Scientist: A leucine sits amid the strands this nanobody is modelled against, offering both its side chain and its backbone. The target is a DUF1949 domain-containing protein from Nocardioides: MRAALEAAGTRERRLLREVGLEVEHAEAGRVEGELRSRGVELLDVQWGASVHLVLGVAPSDDAATRALLAEVTAGAAEPVALGERWVDVGGVAGA

The starting nanobody is: DVQLQASGGGSVQAGGSLRLSCVASQNISSFHYMGWYRQVPGSQRERVALIWFTITLYAGSVEGRFTISRDNAKNSIYLQMNNLKPEDSAVYYCRARGRGDYWGQGTQVTVSS

This is the structural model for those sequences.
Amino acid sequence: MRAALEAAGTRERRLLREVGLEVEHAEAGRVEGELRSRGVELLDVQWGASVHLVLGVAPSDDAATRALLAEVTAGAAEPVALGERWVDVGGVAGA
Amino acid sequence: DVQLQASGGGSVQAGGSLRLSCVASQNISSFHYMGWYRQVPGSQRERVALIWFTITLYAGSVEGRFTISRDNAKNSIYLQMNNLKPEDSAVYYCRARGRGDYWGQGTQVTVSS
């Protein structure tokens, strides 16, 4: 029993909602820094004509993250739901 | 409206490769959200791969094995699937989201061990 549970339970996964955010160059560094300092997980950042961020948001943090985005962007944020992914707990290494 | 036609499915042995194609009936260069989804019977459709602007995102189970790409000149989206596993067996659907939200017909992928 314990061996079977360890085999089945050693792969801990959490659901992350993927949220896209488009930010102007002038604000991107500040917005990125503020989100990181508040513990928001950034899955990707791409610098082009605008800056595109992809946030990883736990379902339980959805409302708080939405409030933070409104605060950090002075209500200008228009987040885009991109989908969901399962990630291993602590698993940045698998990126 | 935009119609999407997926093709390239089939049967393959584990470890093999397939390339799925999805051709749009109209120009898709302004569609910034393009993806591939898959569904096994009894489950909800799950996203496998996405292009959003220049960002590509993959389900963890396929990362490193699958590559999504687009060719605007051919109005096409592709999914290159390498090192296929039996758990990759599913009906695969392409999706383009922009001024509307369009889905292709499914194409069956079957991977035998």

Colleague: That is target Leu82, numbering each chain sequentially rather than by antibody convention. All structures and binding changes here are computed, not measured. Binder Tyr33, Leu50 and Trp52 rest against that leucine, while Tyr33 and Arg47 hydrogen-bond to its backbone. Arg47, in the framework, also forms a salt bridge with target Glu18.

Scientist: Would a mutant with asparagine in place of Ile55, in the binder's CDR2 loop, bind less well than the starting design?

Colleague: Yes, far less well, by prediction. Isoleucine lies against target Asp44, Gln46, His52 and Val54, whereas the mutant has no reliable placement. A small polar side chain probably covers that patch poorly.

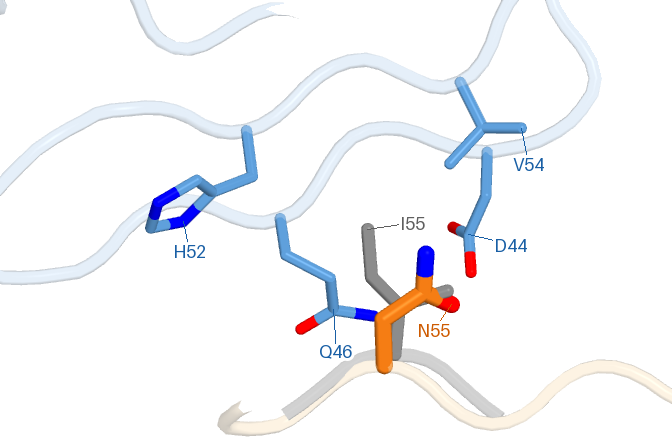
Asparagine in place of Ile55, overlaid on the earlier pose, with the old side chain gray, the new orange, and target Asp44, Gln46, His52 and Val54 blue. In every panel, a dashed line is a polar contact in that particular model; a bond that most other predictions lack is treated as absent in the text.

Scientist: If we put aspartate in place of Phe53, also in CDR2, should we expect improvement?

Colleague: No, expect a steep decline. Phenylalanine leans on target His52, and with aspartate the complex becomes uncertain. A short, charged group is presumably a poor substitute for a ring there.

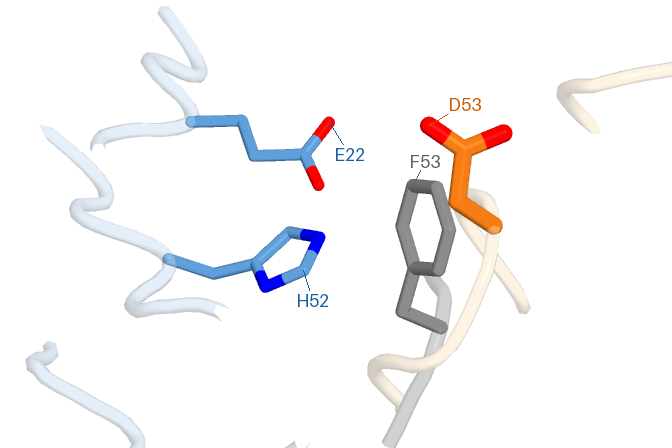
Aspartate in place of Phe53, near target Glu22 and His52.

Scientist: Tell me whether arginine in place of Tyr58 leaves binding better or worse.

Colleague: Neither; predicted binding is about equal. Neither residue makes lasting contact with the target from this CDR2 position, which may explain the tolerance. The starting design remains the current lead.

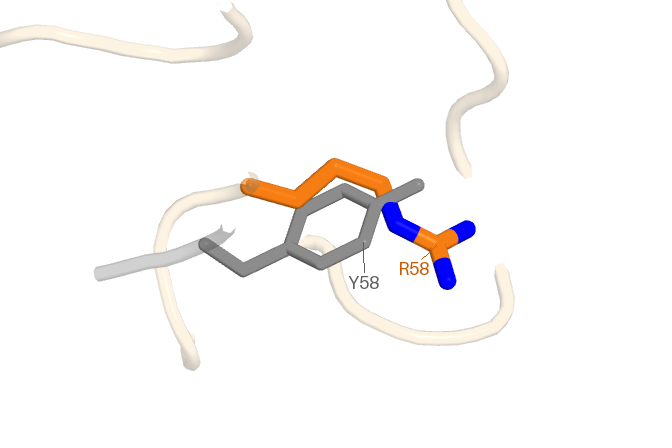
Arginine in place of Tyr58, with no target residue close enough to draw.

Scientist: Would alanine in place of Trp52 weaken binding?

Colleague: Yes, the predicted loss is large. This CDR2 tryptophan spans target Gly20, Leu21, His52, Val54, Val80 and Leu82. The mutant cannot be placed with confidence, probably because a methyl group leaves that broad, mostly nonpolar surface uncovered.

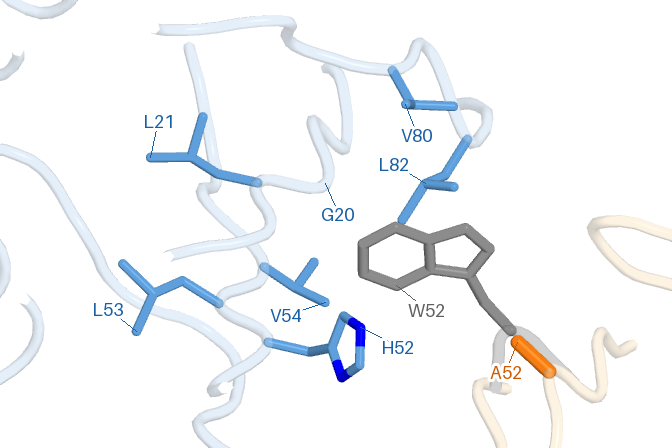
Alanine in place of Trp52, overlaid on the earlier pose, by target Gly20, His52, Val80 and Leu82.

Scientist: Should we expect a gain from tyrosine in place of Ile55?

Colleague: No, expect a decline. Tyrosine hydrogen-bonds to target Asp44 and touches Val54 and Leu82, but gives up Gln46 and His52. Binder Arg47 also loses its salt bridge, suggesting that accommodating the ring disturbs other contacts.

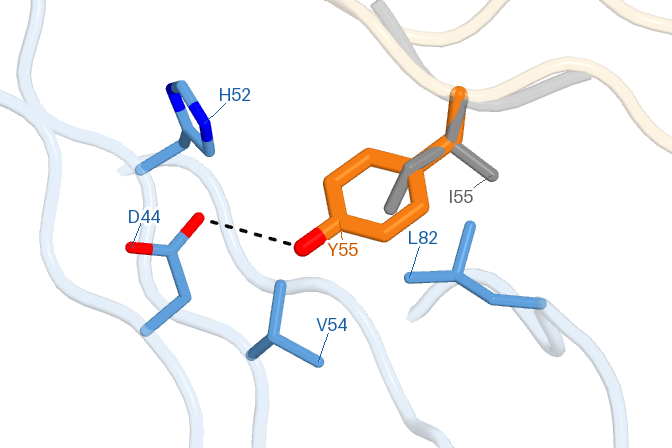
Tyrosine in place of Ile55, with the old binder overlaid on the new pose, by target Asp44, Val54 and Leu82.

Scientist: Is binding better or worse with methionine in place of Trp52?

Colleague: Far worse, as modelled. Tryptophan's wide footprint gives way to an uncertain pose. Methionine is hydrophobic too, so the site seems to need the breadth and rigidity of the ring as well.

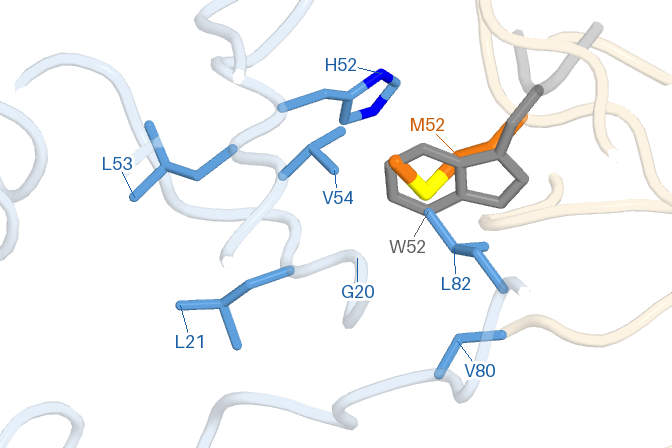
Methionine in place of Trp52, by target Gly20, Leu21, His52, Val80 and Leu82.

Scientist: Would the mutant with threonine in place of Ile55 bind less well?

Colleague: Yes, less well in the prediction. Threonine keeps target Asp44 and Val54 and hydrogen-bonds to the aspartate, but loses Gln46 and His52 as the pose shifts. The new bond apparently cannot repay the lost packing.

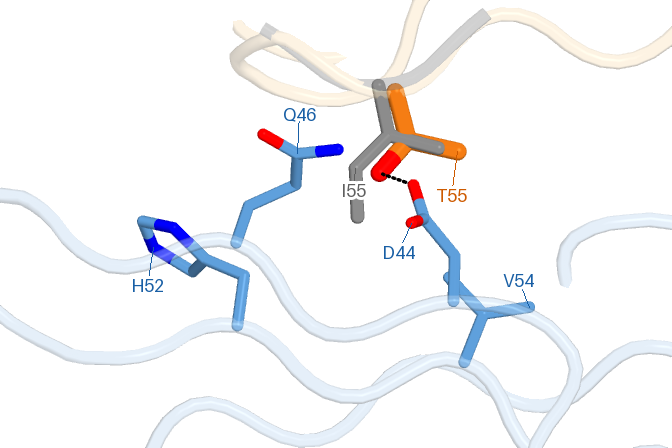
Threonine in place of Ile55, by target Asp44, Gln46, His52 and Val54.

Scientist: If we introduced glycine in place of Thr54, in CDR2, should the binder improve?

Colleague: Yes, improvement is expected. Threonine only grazes target Gln46, while glycine hydrogen-bonds to it through the binder's backbone. Glycine's flexibility may let the loop settle closer. This mutant becomes the current lead.

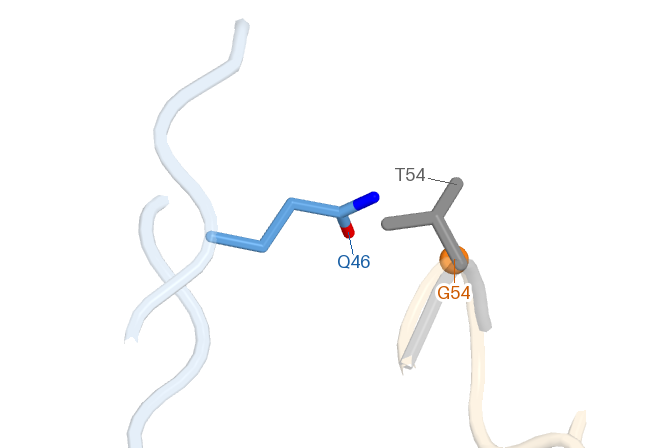
Glycine in place of Thr54, beside target Gln46.

Scientist: Tell me how binding fares with aspartate in place of Tyr33 in CDR1, plus arginine in place of Ile55 and phenylalanine in place of Leu57 in CDR2.

Colleague: Predicted binding is about equal, so the current lead stays. Aspartate gives up tyrosine's hold on target Leu82 and just brushes Val80. Arginine forms a salt bridge with target Asp44, hydrogen-bonds to Gln46 and His52, and keeps Val54. Phenylalanine, like leucine, meets target Leu82.

Elsewhere, binder Arg47 gains a bond to target Ala81's backbone but loses Glu18, and binder Phe53 reaches target Glu22. Binder Trp52 leaves target Val54, and the glycine's bond disappears. Gains and losses may cancel.

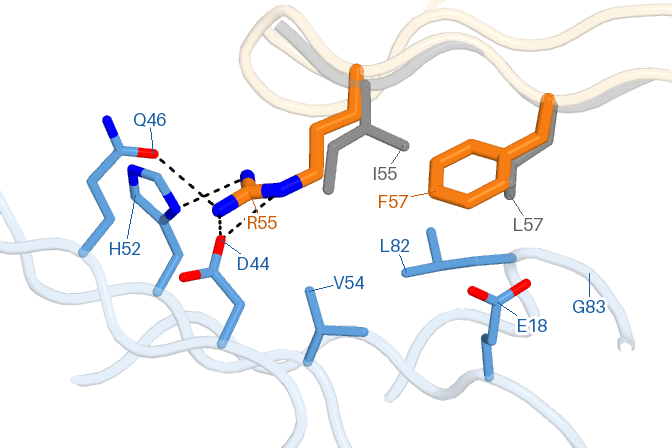
Arginine in place of Ile55 and phenylalanine in place of Leu57, with the old binder overlaid on the new pose, by target Asp44, Gln46, His52 and Leu82.

Scientist: Would binding weaken with asparagine in place of Tyr33, threonine in place of Trp52 and, in CDR3, isoleucine in place of Arg97?

Colleague: Yes, a severe drop is predicted. The original residues cover the nonpolar patch and bond to the backbone of target Ala81 and Leu82; the mutant finds no dependable pose. Losing tryptophan could suffice, but these edits aren't separated.

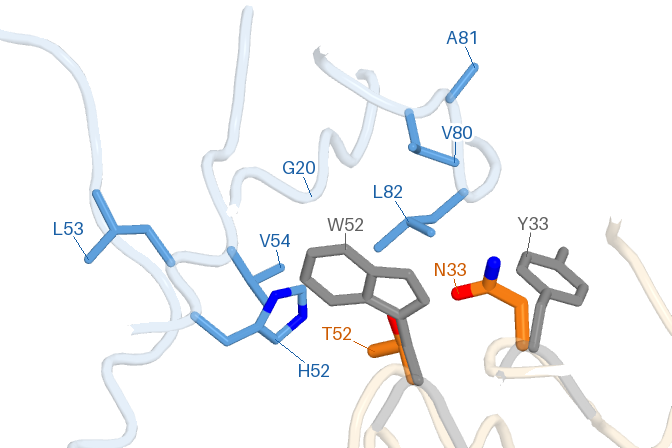
Threonine in place of Trp52 and asparagine in place of Tyr33, by target His52, Val80 and Leu82.

Scientist: Should we expect improvement from just alanine in place of Arg97?

Colleague: No, expect a large decline. Arginine hydrogen-bonds to target Ala81's backbone, while alanine makes no persistent contact. Arginine's reach or charge may matter beyond that particular bond.

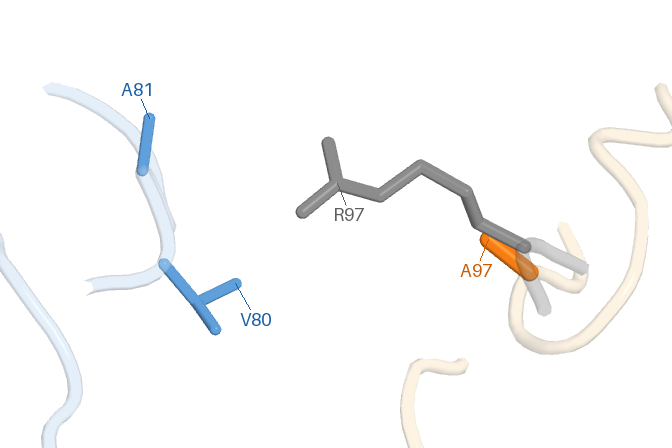
Alanine in place of Arg97, near target Val80 and Ala81.

Scientist: Is binding better or worse with serine in place of CDR2's Leu50, threonine in place of Gly54 and tryptophan in place of Arg97?

Colleague: Much worse, by prediction. Serine trades packing against target Leu82 for a bond to its backbone, threonine bonds to target Gln46 instead of glycine's backbone doing so, and tryptophan exchanges the Ala81 bond for contact with target Val80. Removing arginine and restoring threonine are both plausible culprits, given the single edits.

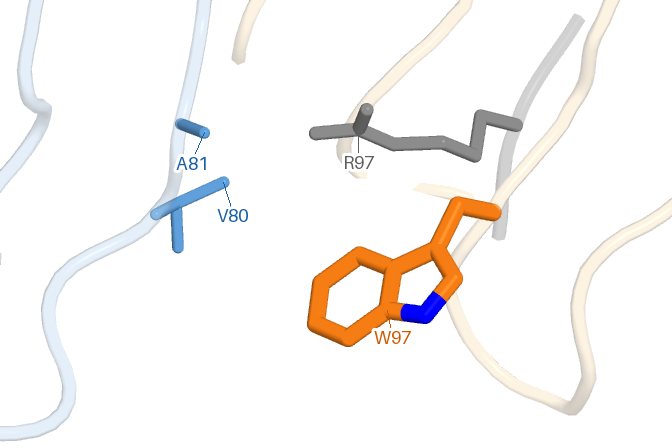
Tryptophan in place of Arg97, near target Val80 and Ala81.

Scientist: Would the mutant with valine in place of Phe53 bind less well than the current lead?

Colleague: Yes, far less well, as computed. Both residues touch target His52, so the contacts alone don't explain it. An aromatic ring may simply suit histidine better.

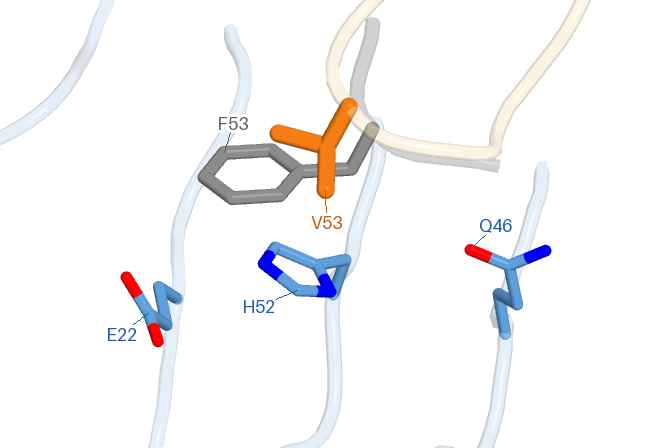
Valine in place of Phe53, near target Glu22, Gln46 and His52.

Scientist: If we put isoleucine in place of Leu57, should we expect a gain?

Colleague: Yes, a gain is predicted, and this becomes the current lead. Leucine rests on target Leu82, whereas isoleucine merely skims target Glu18 and Arg85, and binder Leu50 loses Leu82 too. These contacts don't account for the improvement.

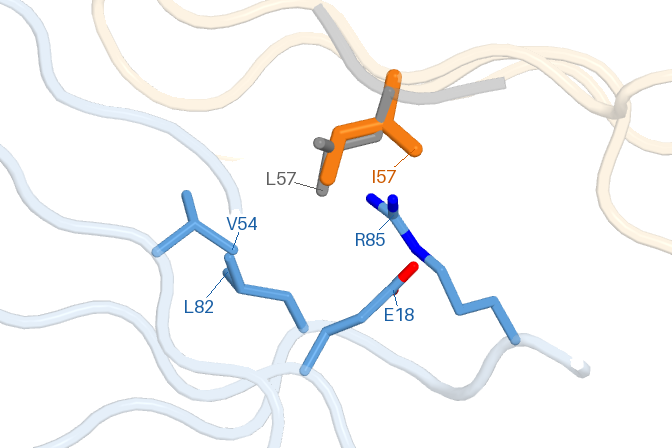
Isoleucine in place of Leu57, near target Glu18, Leu82 and Arg85.

Scientist: Tell me whether serine in place of Ile55 helps or hurts.

Colleague: It hurts predicted binding badly. Isoleucine here covers target Gln46, His52 and Val54, and with serine no convincing arrangement emerges. As with asparagine, too little nonpolar surface is the likely reason.

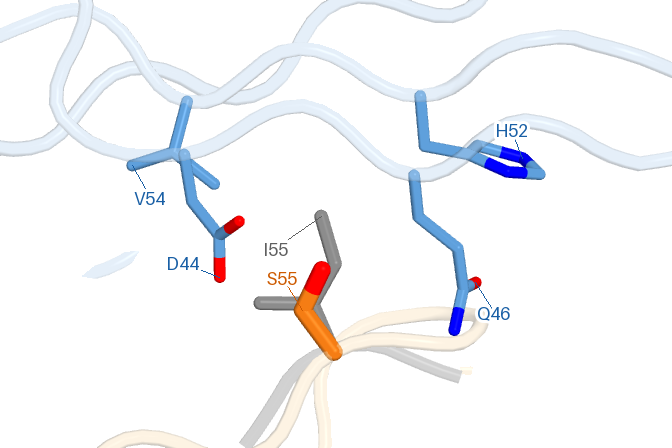
Serine in place of Ile55, overlaid on the earlier pose, by target Asp44, Gln46, His52 and Val54.

Scientist: Would serine in place of Gly54, phenylalanine in place of Ile55 and threonine in place of Ile57 together weaken binding?

Colleague: Yes, weaker binding is expected. Serine keeps the backbone bond to target Gln46 and adds another, while threonine touches and bonds to target Glu18. Phenylalanine keeps target Val54 but swaps Gln46 and His52 for Asp44 and Leu82. Binder Leu50 regains target Leu82, but Trp52 loses target Val80 and Arg97 its hydrogen bond. The added bonds seemingly don't offset the rearrangement, though no single edit can be blamed.

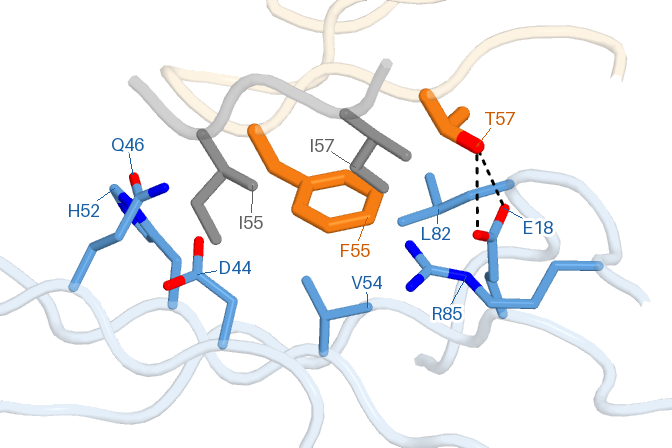
Phenylalanine in place of Ile55 and threonine in place of Ile57, by target Glu18, Asp44, Val54 and Leu82.

Scientist: Should we expect improvement with glutamate in place of His32 in CDR1, plus glutamine in place of Gly54 and lysine in place of Thr56 in CDR2?

Colleague: Yes, improvement is expected, making this the current lead. Glutamate lies against target Val80, where histidine had no stable contact. Glutamine replaces the backbone bond to target Gln46 with packing, and binder position 56 still makes no lasting contact.

Binder Leu50 and Ile55 regain target Leu82 and Asp44, respectively. Binder Tyr33 and Arg97 lose their bonds to the target's backbone, and Trp52 leaves target Val54. Added packing may outweigh those losses, but the credit belongs to the edits jointly.

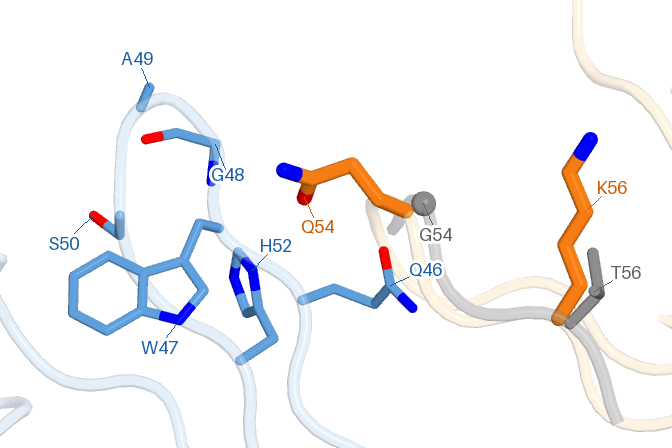
Glutamine in place of Gly54 and lysine in place of Thr56, near target Gln46, Trp47 and His52.

Scientist: On this background, does valine in place of Phe53 leave binding better or worse?

Colleague: Worse, by prediction. Valine still meets target His52, and binder Trp52 regains target Val54, but Trp52 and Ile55 lose target Val80 and Asp44, respectively. The ring may help position its neighbours.

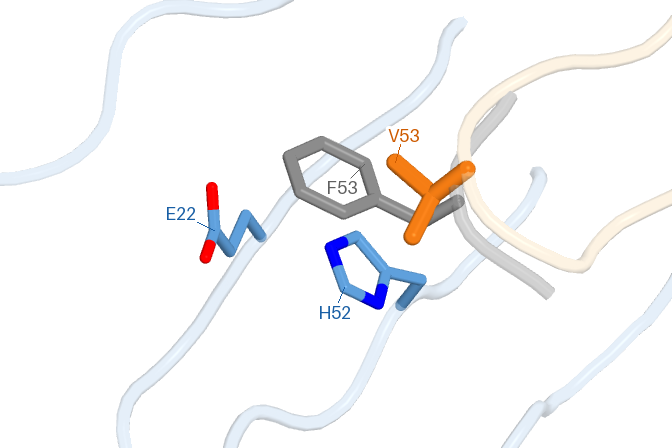
Valine in place of Phe53, beside target Glu22 and His52.

Scientist: Which design comes out best overall?

Colleague: The one carrying Glu32, Gln54, Lys56 and Ile57. It is predicted to bind far better than the start, with a confidently modelled interface: DVQLQASGGGSVQAGGSLRLSCVASQNISSFEYMGWYRQVPGSQRERVALIWFQIKIYAGSVEGRFTISRDNAKNSIYLQMNNLKPEDSAVYYCRARGRGDYWGQGTQVTVSS

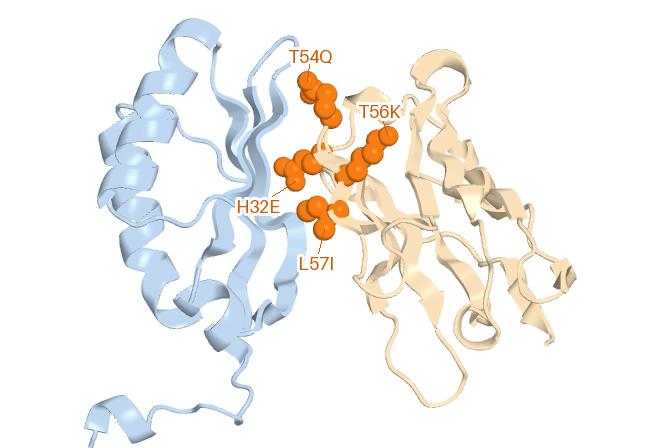
The whole final complex, with the target pale blue, the binder pale orange and side chains that differ from the start as orange spheres.

Scientist: So what does this target want from a binder?

Colleague: The predictions favor a hydrophobic CDR2 spread across its strands. That means tryptophan at binder position 52 over target Gly20, Leu21, His52, Val80 and Leu82, phenylalanine at 53 against target His52, and isoleucine at 55 across target Asp44, Gln46, His52 and Val54. Around that core, binder Tyr33 and Leu50 cover target Leu82, and Arg47 pairs with target Glu18, though none is edited alone. Arginine is favored at 97, even though its hydrogen bond is absent from the best design.

Binder positions 54 and 57 leave room for tuning: glycine beats threonine at 54, glutamine works there in combination, and isoleucine beats leucine at 57. The predictions argue against shrinking the aromatics at 52 and 53, putting small polar residues or tyrosine at 55, and giving up core packing merely to add a hydrogen bond.